Designing a minibinder against a Streptomyces carrier domain

The surface this binder covers is a largely hydrophobic helix face, bordered by acidic side chains and by a loop bearing two prolines and a histidine. It belongs to a carrier domain-containing protein from Streptomyces, and the 81-residue minibinder lays its first two helices across it. All structures and binding effects here are computed predictions, not measurements.

Target sequence: MSGLHDEIAQRLSDTLGIDKSLITPDVTFVELKIDSLALVEFSVILDEEYGVPPLHLTPDSTIGEAVALVAAAMTGPAEAAS

Starting binder: SKEDKETIALLNQVLVDIDSRIENAKDPKALVPFLEKLIKLLEKYVGVMVAQSKDKEAREIMKENLKQAKEKVKKFKKAVN

A model of the two together, with the target as the first chain:
Amino acid sequence: MSGLHDEIAQRLSDTLGIDKSLITPDVTFVELKIDSLALVEFSVILDEEYGVPPLHLTPDSTIGEAVALVAAAMTGPAEAAS
Amino acid sequence: SKEDKETIALLNQVLVDIDSRIENAKDPKALVPFLEKLIKLLEKYVGVMVAQSKDKEAREIMKENLKQAKEKVKKFKKAVN
């Protein structure tokens, strides 16, 4: 299921101007040239869009890790188990 | 806690990256509104992280980092003004 990945990738592209084709699950924020300032901005946007408080992400986190954390915070155990 | 340490590490990096953006700014006046928006976002970010933390020392460190970020942006605004 990659619908949430696509939404998050779209937000990164919209907010930070990153080419969406570069946003794959295995890429890190630092590899996308997202510095700590942009990561804070992104974290706040995730809170606003998904009602999820800023998560413990670092520039070394992958996009897939970020998506998984958002999914877990949003959807509860049944969605996370799928 | 591990989460608090990760947050503090990110906030330390924020201070470094603010300095870097200021040092490398090709258009300092255009950077001012970006940094002002960043401070608002950082206030929300730190507020949430402080509210989640059970470690008083970690909370104070997070608040100090926010204060330092605000001071850097304030100083930069005066220099550009």

Binder helix 1 runs from target His56 to target Asp35, Ser36 and Leu37, while helix 2 covers target Leu37, Val40, Val44 and Pro54. Mutations always refer to the binder. Each variant is built on the working design, meaning the best so far, and its mutations are kept only if it improves on that design.

The first variant is p.Leu10Phe + p.Asp17Glu + p.Leu38Val. On helix 1, Leu10 touches target Ser36 and Pro59 and Asp17 hydrogen-bonds to that serine; on helix 2, Leu38 meets target Leu37. The prediction is a loss in affinity. Phe10 and Val38 both reach target Val40, but hydrogen bonds to target Ser36 and His56 disappear, suggesting that helix 1 sits less well.

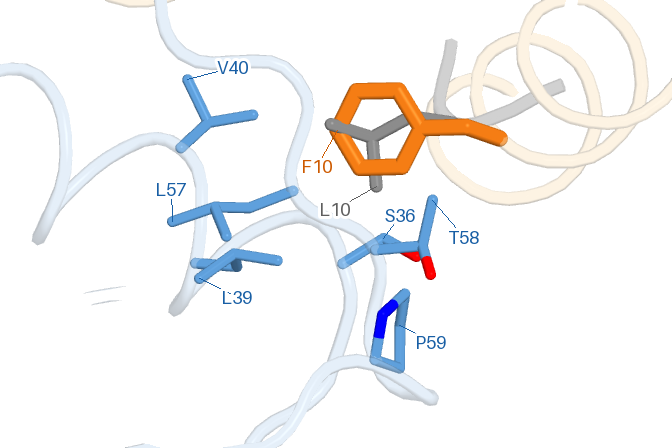
The p.Leu10Phe site, with the old side chain gray, the new one orange, and target residues including Ser36, Val40 and Pro59 blue. In every panel, a dashed line is a polar contact in that particular model; the text counts only contacts that most of the models share.

Next, p.Leu10Gly alone removes the side chain lying against target Ser36 and Pro59. The model expects binding to fall. Gly10 makes no lasting contact, and binder Thr7 and Val14 lose hydrogen bonds to the target. Glycine probably leaves a gap and may also loosen the helix.

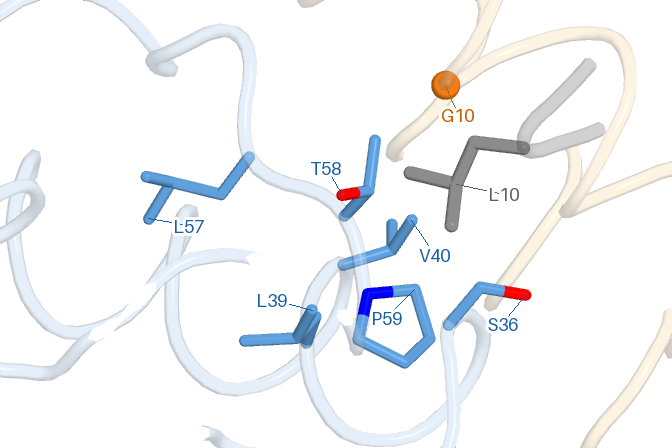
The p.Leu10Gly site with target Ser36, Val40 and Pro59.

In p.Glu3Asn + p.Asp17Asn + p.Leu38Phe, the old residues contact target His56, Ser36 and Leu37, respectively. The predicted outcome is no real change in binding. Asn17 keeps a hydrogen bond to target Ser36 while removing a negative charge beside target Asp35, and Phe38 adds target Val40. Losses may offset this, since Asn3 lacks the hydrogen bond to target His56 and binder Lys37 loses its salt bridge to target Glu41.

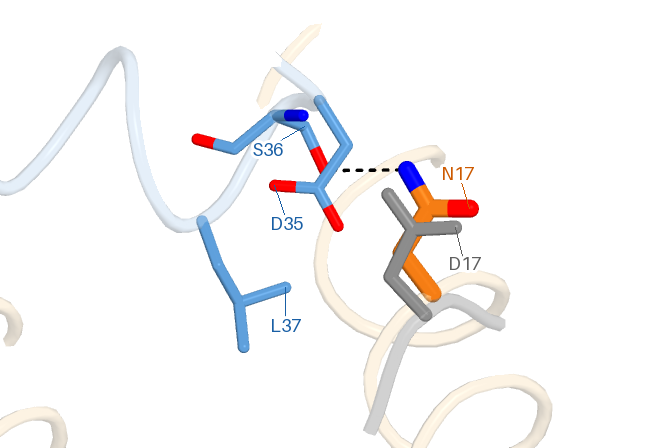
The p.Asp17Asn site with target Asp35, Ser36 and Leu37.

With p.Glu6Ser + p.Leu38Phe + p.Leu41Tyr, the same Leu38 mutation joins changes to Glu6, which grazes target His56 and Thr58, and Leu41, which rests on target Glu41 and Val44. Set against the working design, its modeled binding is superior, and all three mutations carry forward. Phe38 adds target Val40 and Tyr41 adds target Ile45. Broader hydrophobic coverage could explain the gain, though no single mutation can be credited.

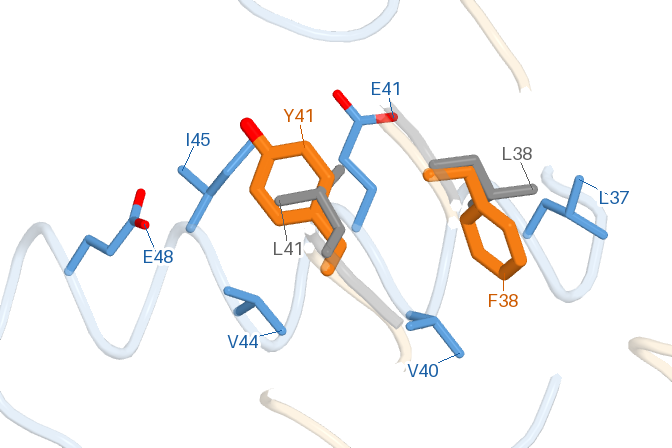
The p.Leu41Tyr and p.Leu38Phe sites with target Leu37, Val40, Val44 and Ile45.

Variant p.Asp17Asn + p.Arg21Thr + p.Tyr41Arg changes the aspartate bonded to target Ser36, the helix 1 arginine paired with target Asp35, and the new tyrosine over target Val44. The predicted interaction suffers. Arg41 forms a salt bridge with target Glu41, but Thr21 loses the one to target Asp35 and only skims target Leu37. The new charge pair apparently does not cover the costs.

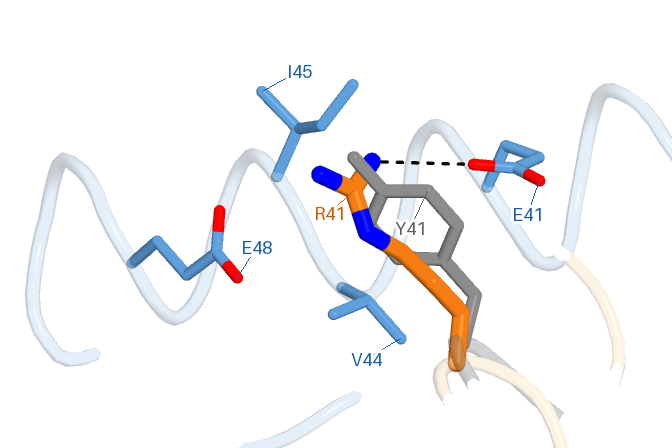
The p.Tyr41Arg site with target Glu41, Val44 and Ile45.

Mutation p.Phe34Lys replaces a helix 2 ring that just brushes target Leu37. The substitution is computed to be neutral for affinity. Lys34 finds no stable partner, consistent with a peripheral position.

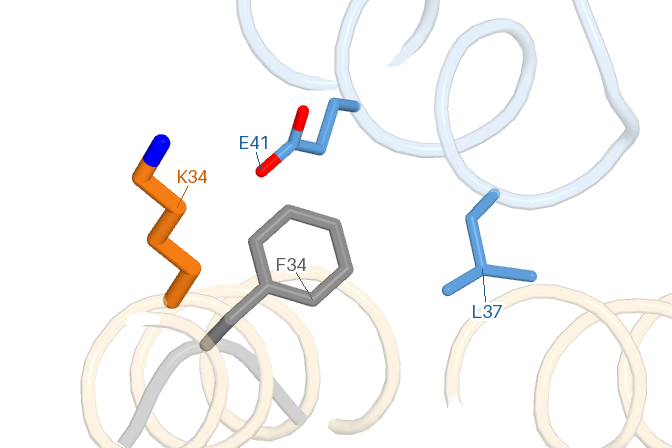
The p.Phe34Lys site with target Leu37 and Glu41.

In p.Ser6Gln + p.Thr7Ser + p.Gln13Leu + p.Tyr41Leu, the helix 1 residues lie by target Thr58, His56 and Ser36, respectively, and Tyr41 spans target Glu41, Val44 and Ile45. The prediction is no change in affinity. Ser7 and Leu13 preserve the hydrogen bonds, while Leu41 gives up target Ile45, so that contact seems dispensable in this combination.

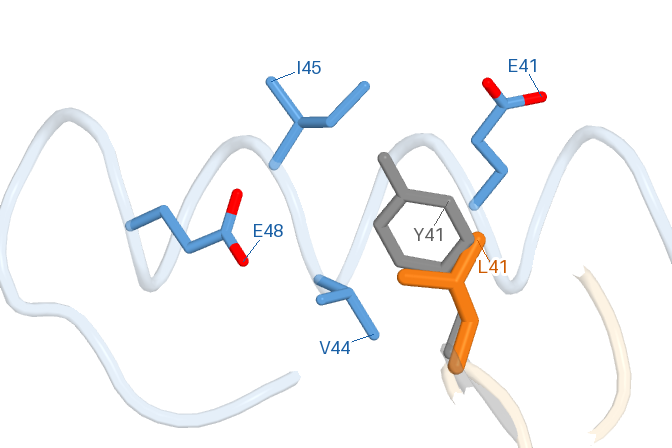
The p.Tyr41Leu site with target Glu41, Val44 and Ile45.

Variant p.Phe38Met + p.Leu42Trp + p.Lys44Asn alters helix 2, where Phe38 and Leu42 share target Val40 and Lys44 forms salt bridges with target Asp47 and Glu48. The model expects binding to fall sharply. Met38 stays engaged, but neither Trp42 nor Asn44 holds a contact. Tryptophan may be too bulky here, and the missing charge pairs may add to the cost.

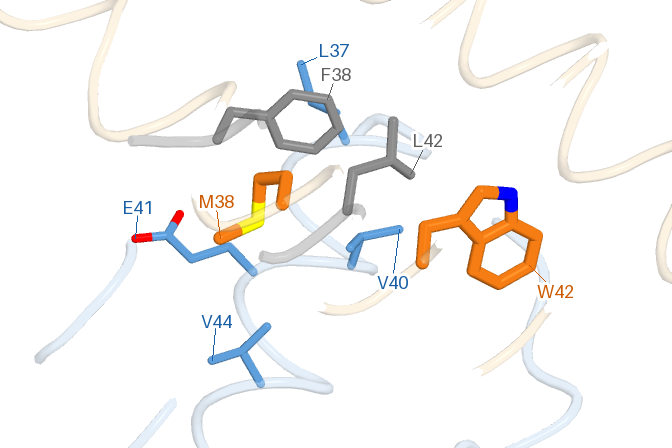
The p.Phe38Met and p.Leu42Trp sites with target Leu37, Val40 and Glu41.

Mutation p.Lys37Arg changes a helix 2 lysine with no persistent target contact in the working design. The computed outcome is no real change in binding. Arg37 keeps the charge and only grazes target Glu41, probably too lightly to matter.

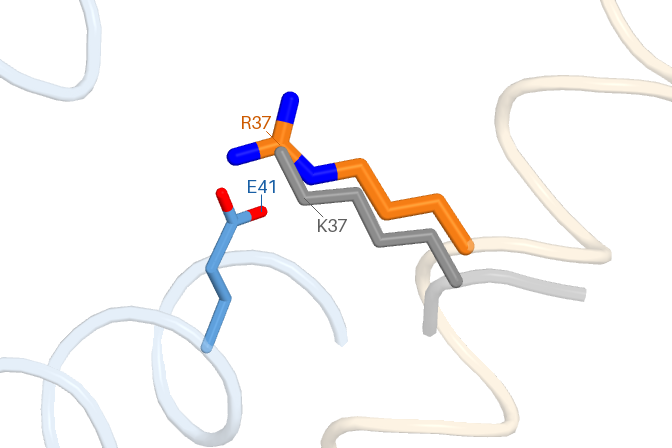
The p.Lys37Arg site with target Glu41.

In p.Ser6Glu + p.Arg21Tyr + p.Pro33Ala + p.Glu57Arg, Ser6 skims target Thr58 and Arg21 contacts target Asp35 and Leu37, while Pro33 and the helix 3 residue Glu57 are off the interface. Predicted binding is indistinguishable from the working design's. Glu6 settles against target Thr58, and Tyr21 hydrogen-bonds to target Asp35 while covering target Leu37, plausibly doing both of arginine's jobs.

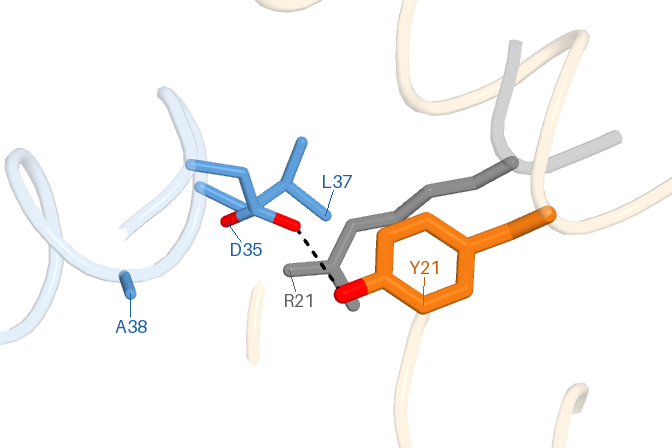
The p.Arg21Tyr site with target Asp35, Leu37 and Ala38.

Variant p.Arg21Tyr + p.Phe34Tyr + p.Tyr41Ala + p.Lys63Leu again replaces the partner of target Asp35, along with rings by target Leu37 and Val44 and a noncontacting helix 3 lysine. The modeled interaction is essentially unaffected. Tyr21 repeats its hydrogen bond, and Ala41 hardly reaches the target, suggesting that a large side chain is optional there.

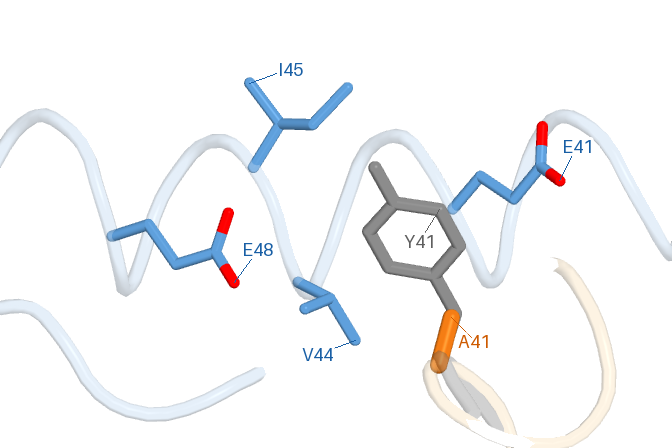
The p.Tyr41Ala site with target Glu41, Val44 and Ile45.

In p.Glu3Arg + p.Asp17Glu + p.Phe38Val + p.Lys44Tyr, the old residues engage target His56, Ser36, Val40 and the Asp47/Glu48 pair, respectively. These substitutions greatly reduce predicted affinity. Tyr44 trades the salt bridges for contact with target Pro54, Glu17 bonds to the backbone of target Ser36 and Leu37, and binder Leu10 leaves target Leu39 and Val40. Lost charge pairing and a shifted helix 1 may both contribute.

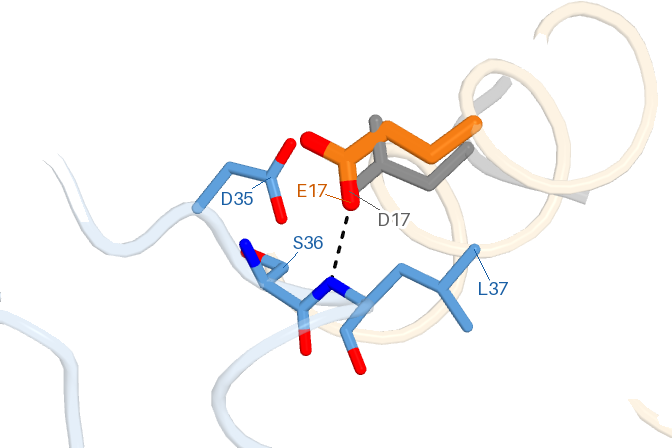
The p.Asp17Glu site with target Asp35, Ser36 and Leu37, the old binder superimposed on the new pose.

Variant p.Thr7Leu + p.Ile18Ser + p.Phe38Val + p.Leu42Arg replaces the threonine bonded to target His56 and hydrophobic residues covering target Leu37 and Val40. The prediction is a large loss in affinity. Val38 keeps its contacts, but Leu7 disengages and Ser18 and Arg42 scarcely reach their partners. Polar side chains likely suit this nonpolar patch poorly.

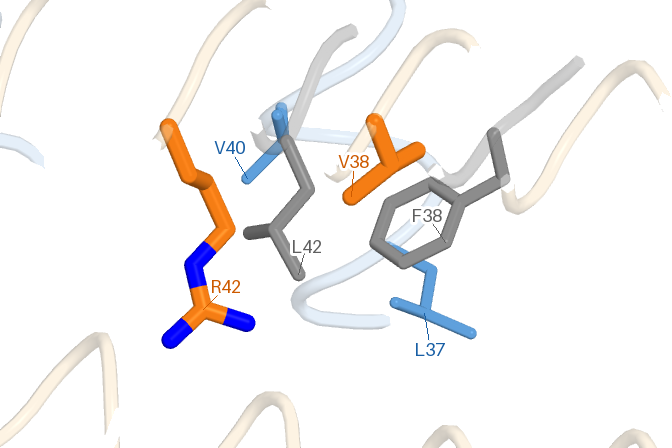
The p.Phe38Val and p.Leu42Arg sites with target Leu37 and Val40.

In p.Ser6Gln + p.Tyr41Arg + p.Met49Asp + p.Gln52Arg, Tyr41 lies on the target helix, Met49 of helix 2 rests on target Pro54 and His56, and the other two graze the target loop. The model expects binding to fall. Asp49 hydrogen-bonds to target His56 but leaves target Pro54, and Arg41 retains only target Glu41. Reduced nonpolar packing is a possible cause.

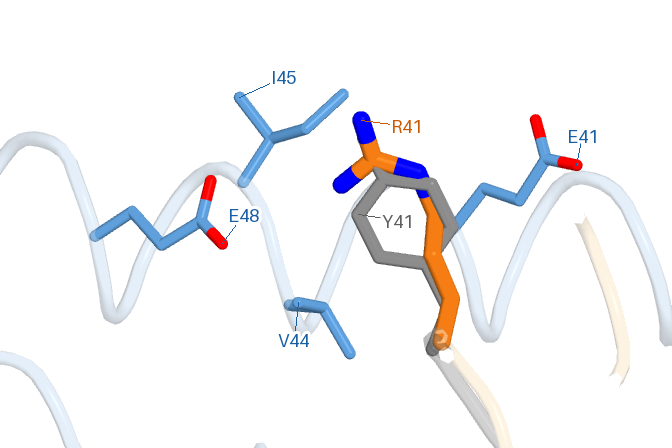
The p.Tyr41Arg site with target Glu41, Val44, Ile45 and Glu48.

Mutation p.Glu3Gln removes the charge from a residue leaning on target His56. The expected outcome is no real change in binding. Gln3 keeps the contact, so the charge appears unimportant.

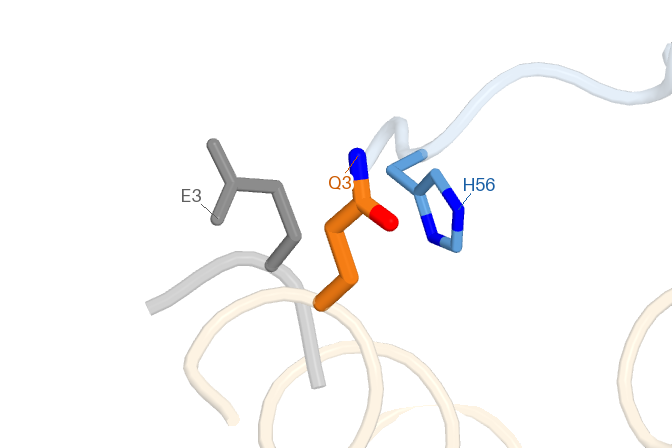
The p.Glu3Gln site with target His56.

In p.Glu3Tyr + p.Ser6Thr + p.Tyr41Asn + p.Tyr45His, the first two residues sit by target His56 and Thr58, Tyr41 covers target Glu41, Val44 and Ile45, and Tyr45 on helix 2 touches target Val40, Ser43 and Pro54. Compared with the working design, predicted binding is far superior, and all four mutations are kept. Tyr3 adds target Leu69, Thr6 meets target His56 and Leu57, Asn41 keeps only target Val44, and His45 contacts target Val44, Pro54 and Leu55. Binder Thr7 switches its hydrogen bond from target His56 to the backbone of target Leu55, a residue binder Leu10 now touches too. The set seems to fit the target loop more closely, although individual contributions cannot be separated.

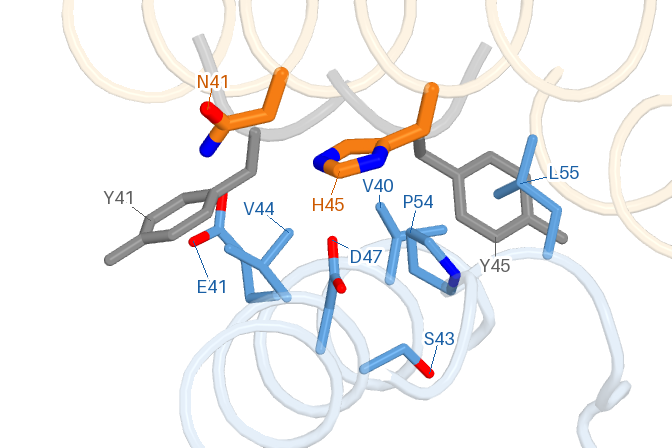
The p.Tyr45His and p.Tyr41Asn sites with target Val40, Val44, Pro54 and Leu55.

Mutation p.Phe38Leu restores the starting residue where the ring covers target Leu37 and Val40. The modeled interaction benefits, and the mutation is kept. Leu38 holds both contacts, while binder Val14, Asp17 and Phe34 now pack against target Leu37. In this background, the smaller side chain may let its neighbors close in.

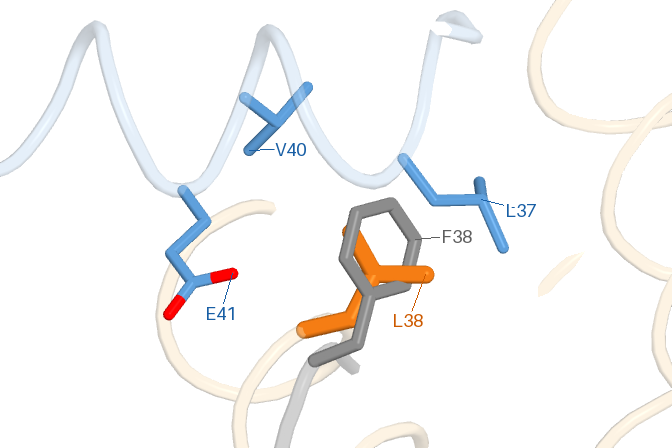
The p.Phe38Leu site with target Leu37, Val40 and Glu41.

That makes p.Glu3Tyr + p.Glu6Thr + p.Leu41Asn + p.Tyr45His, written relative to the start, the best design overall. It is predicted to bind far better than the starting binder, with a confidently modeled interface.

Final binder: SKYDKTTIALLNQVLVDIDSRIENAKDPKALVPFLEKLIKNLEKHVGVMVAQSKDKEAREIMKENLKQAKEKVKKFKKAVN

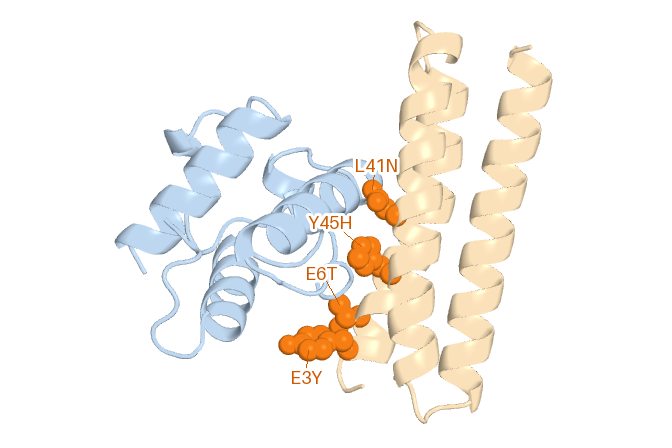
The final complex, with the target pale blue, the binder pale orange and side chains that differ from the start as orange spheres.

The predictions favor hydrophobic cover for target Leu37 and Val40, supplied by binder Leu10, Val14, Ile18, Leu38 and Leu42, with leucine preferred to phenylalanine at 38 in the final setting. Around target Asp35 and Ser36, they favor a short hydrogen-bonding residue at binder position 17 and arginine or tyrosine at 21. Along the target loop, they favor binder Tyr3, Thr6 and His45, introduced together with Asn41, and a hydroxyl at 7 to reach the target backbone.

The clearest thing to avoid is glycine at binder position 10. With less certainty, because they occur only in combinations, the predictions also disfavor Glu17, Thr21, Val38, Arg41, Asp49, and tryptophan or arginine at 42 in the binder. Binder Lys44 is worth keeping as well: its salt bridges are absent from the final model, but both variants that replace it are predicted to bind far more weakly.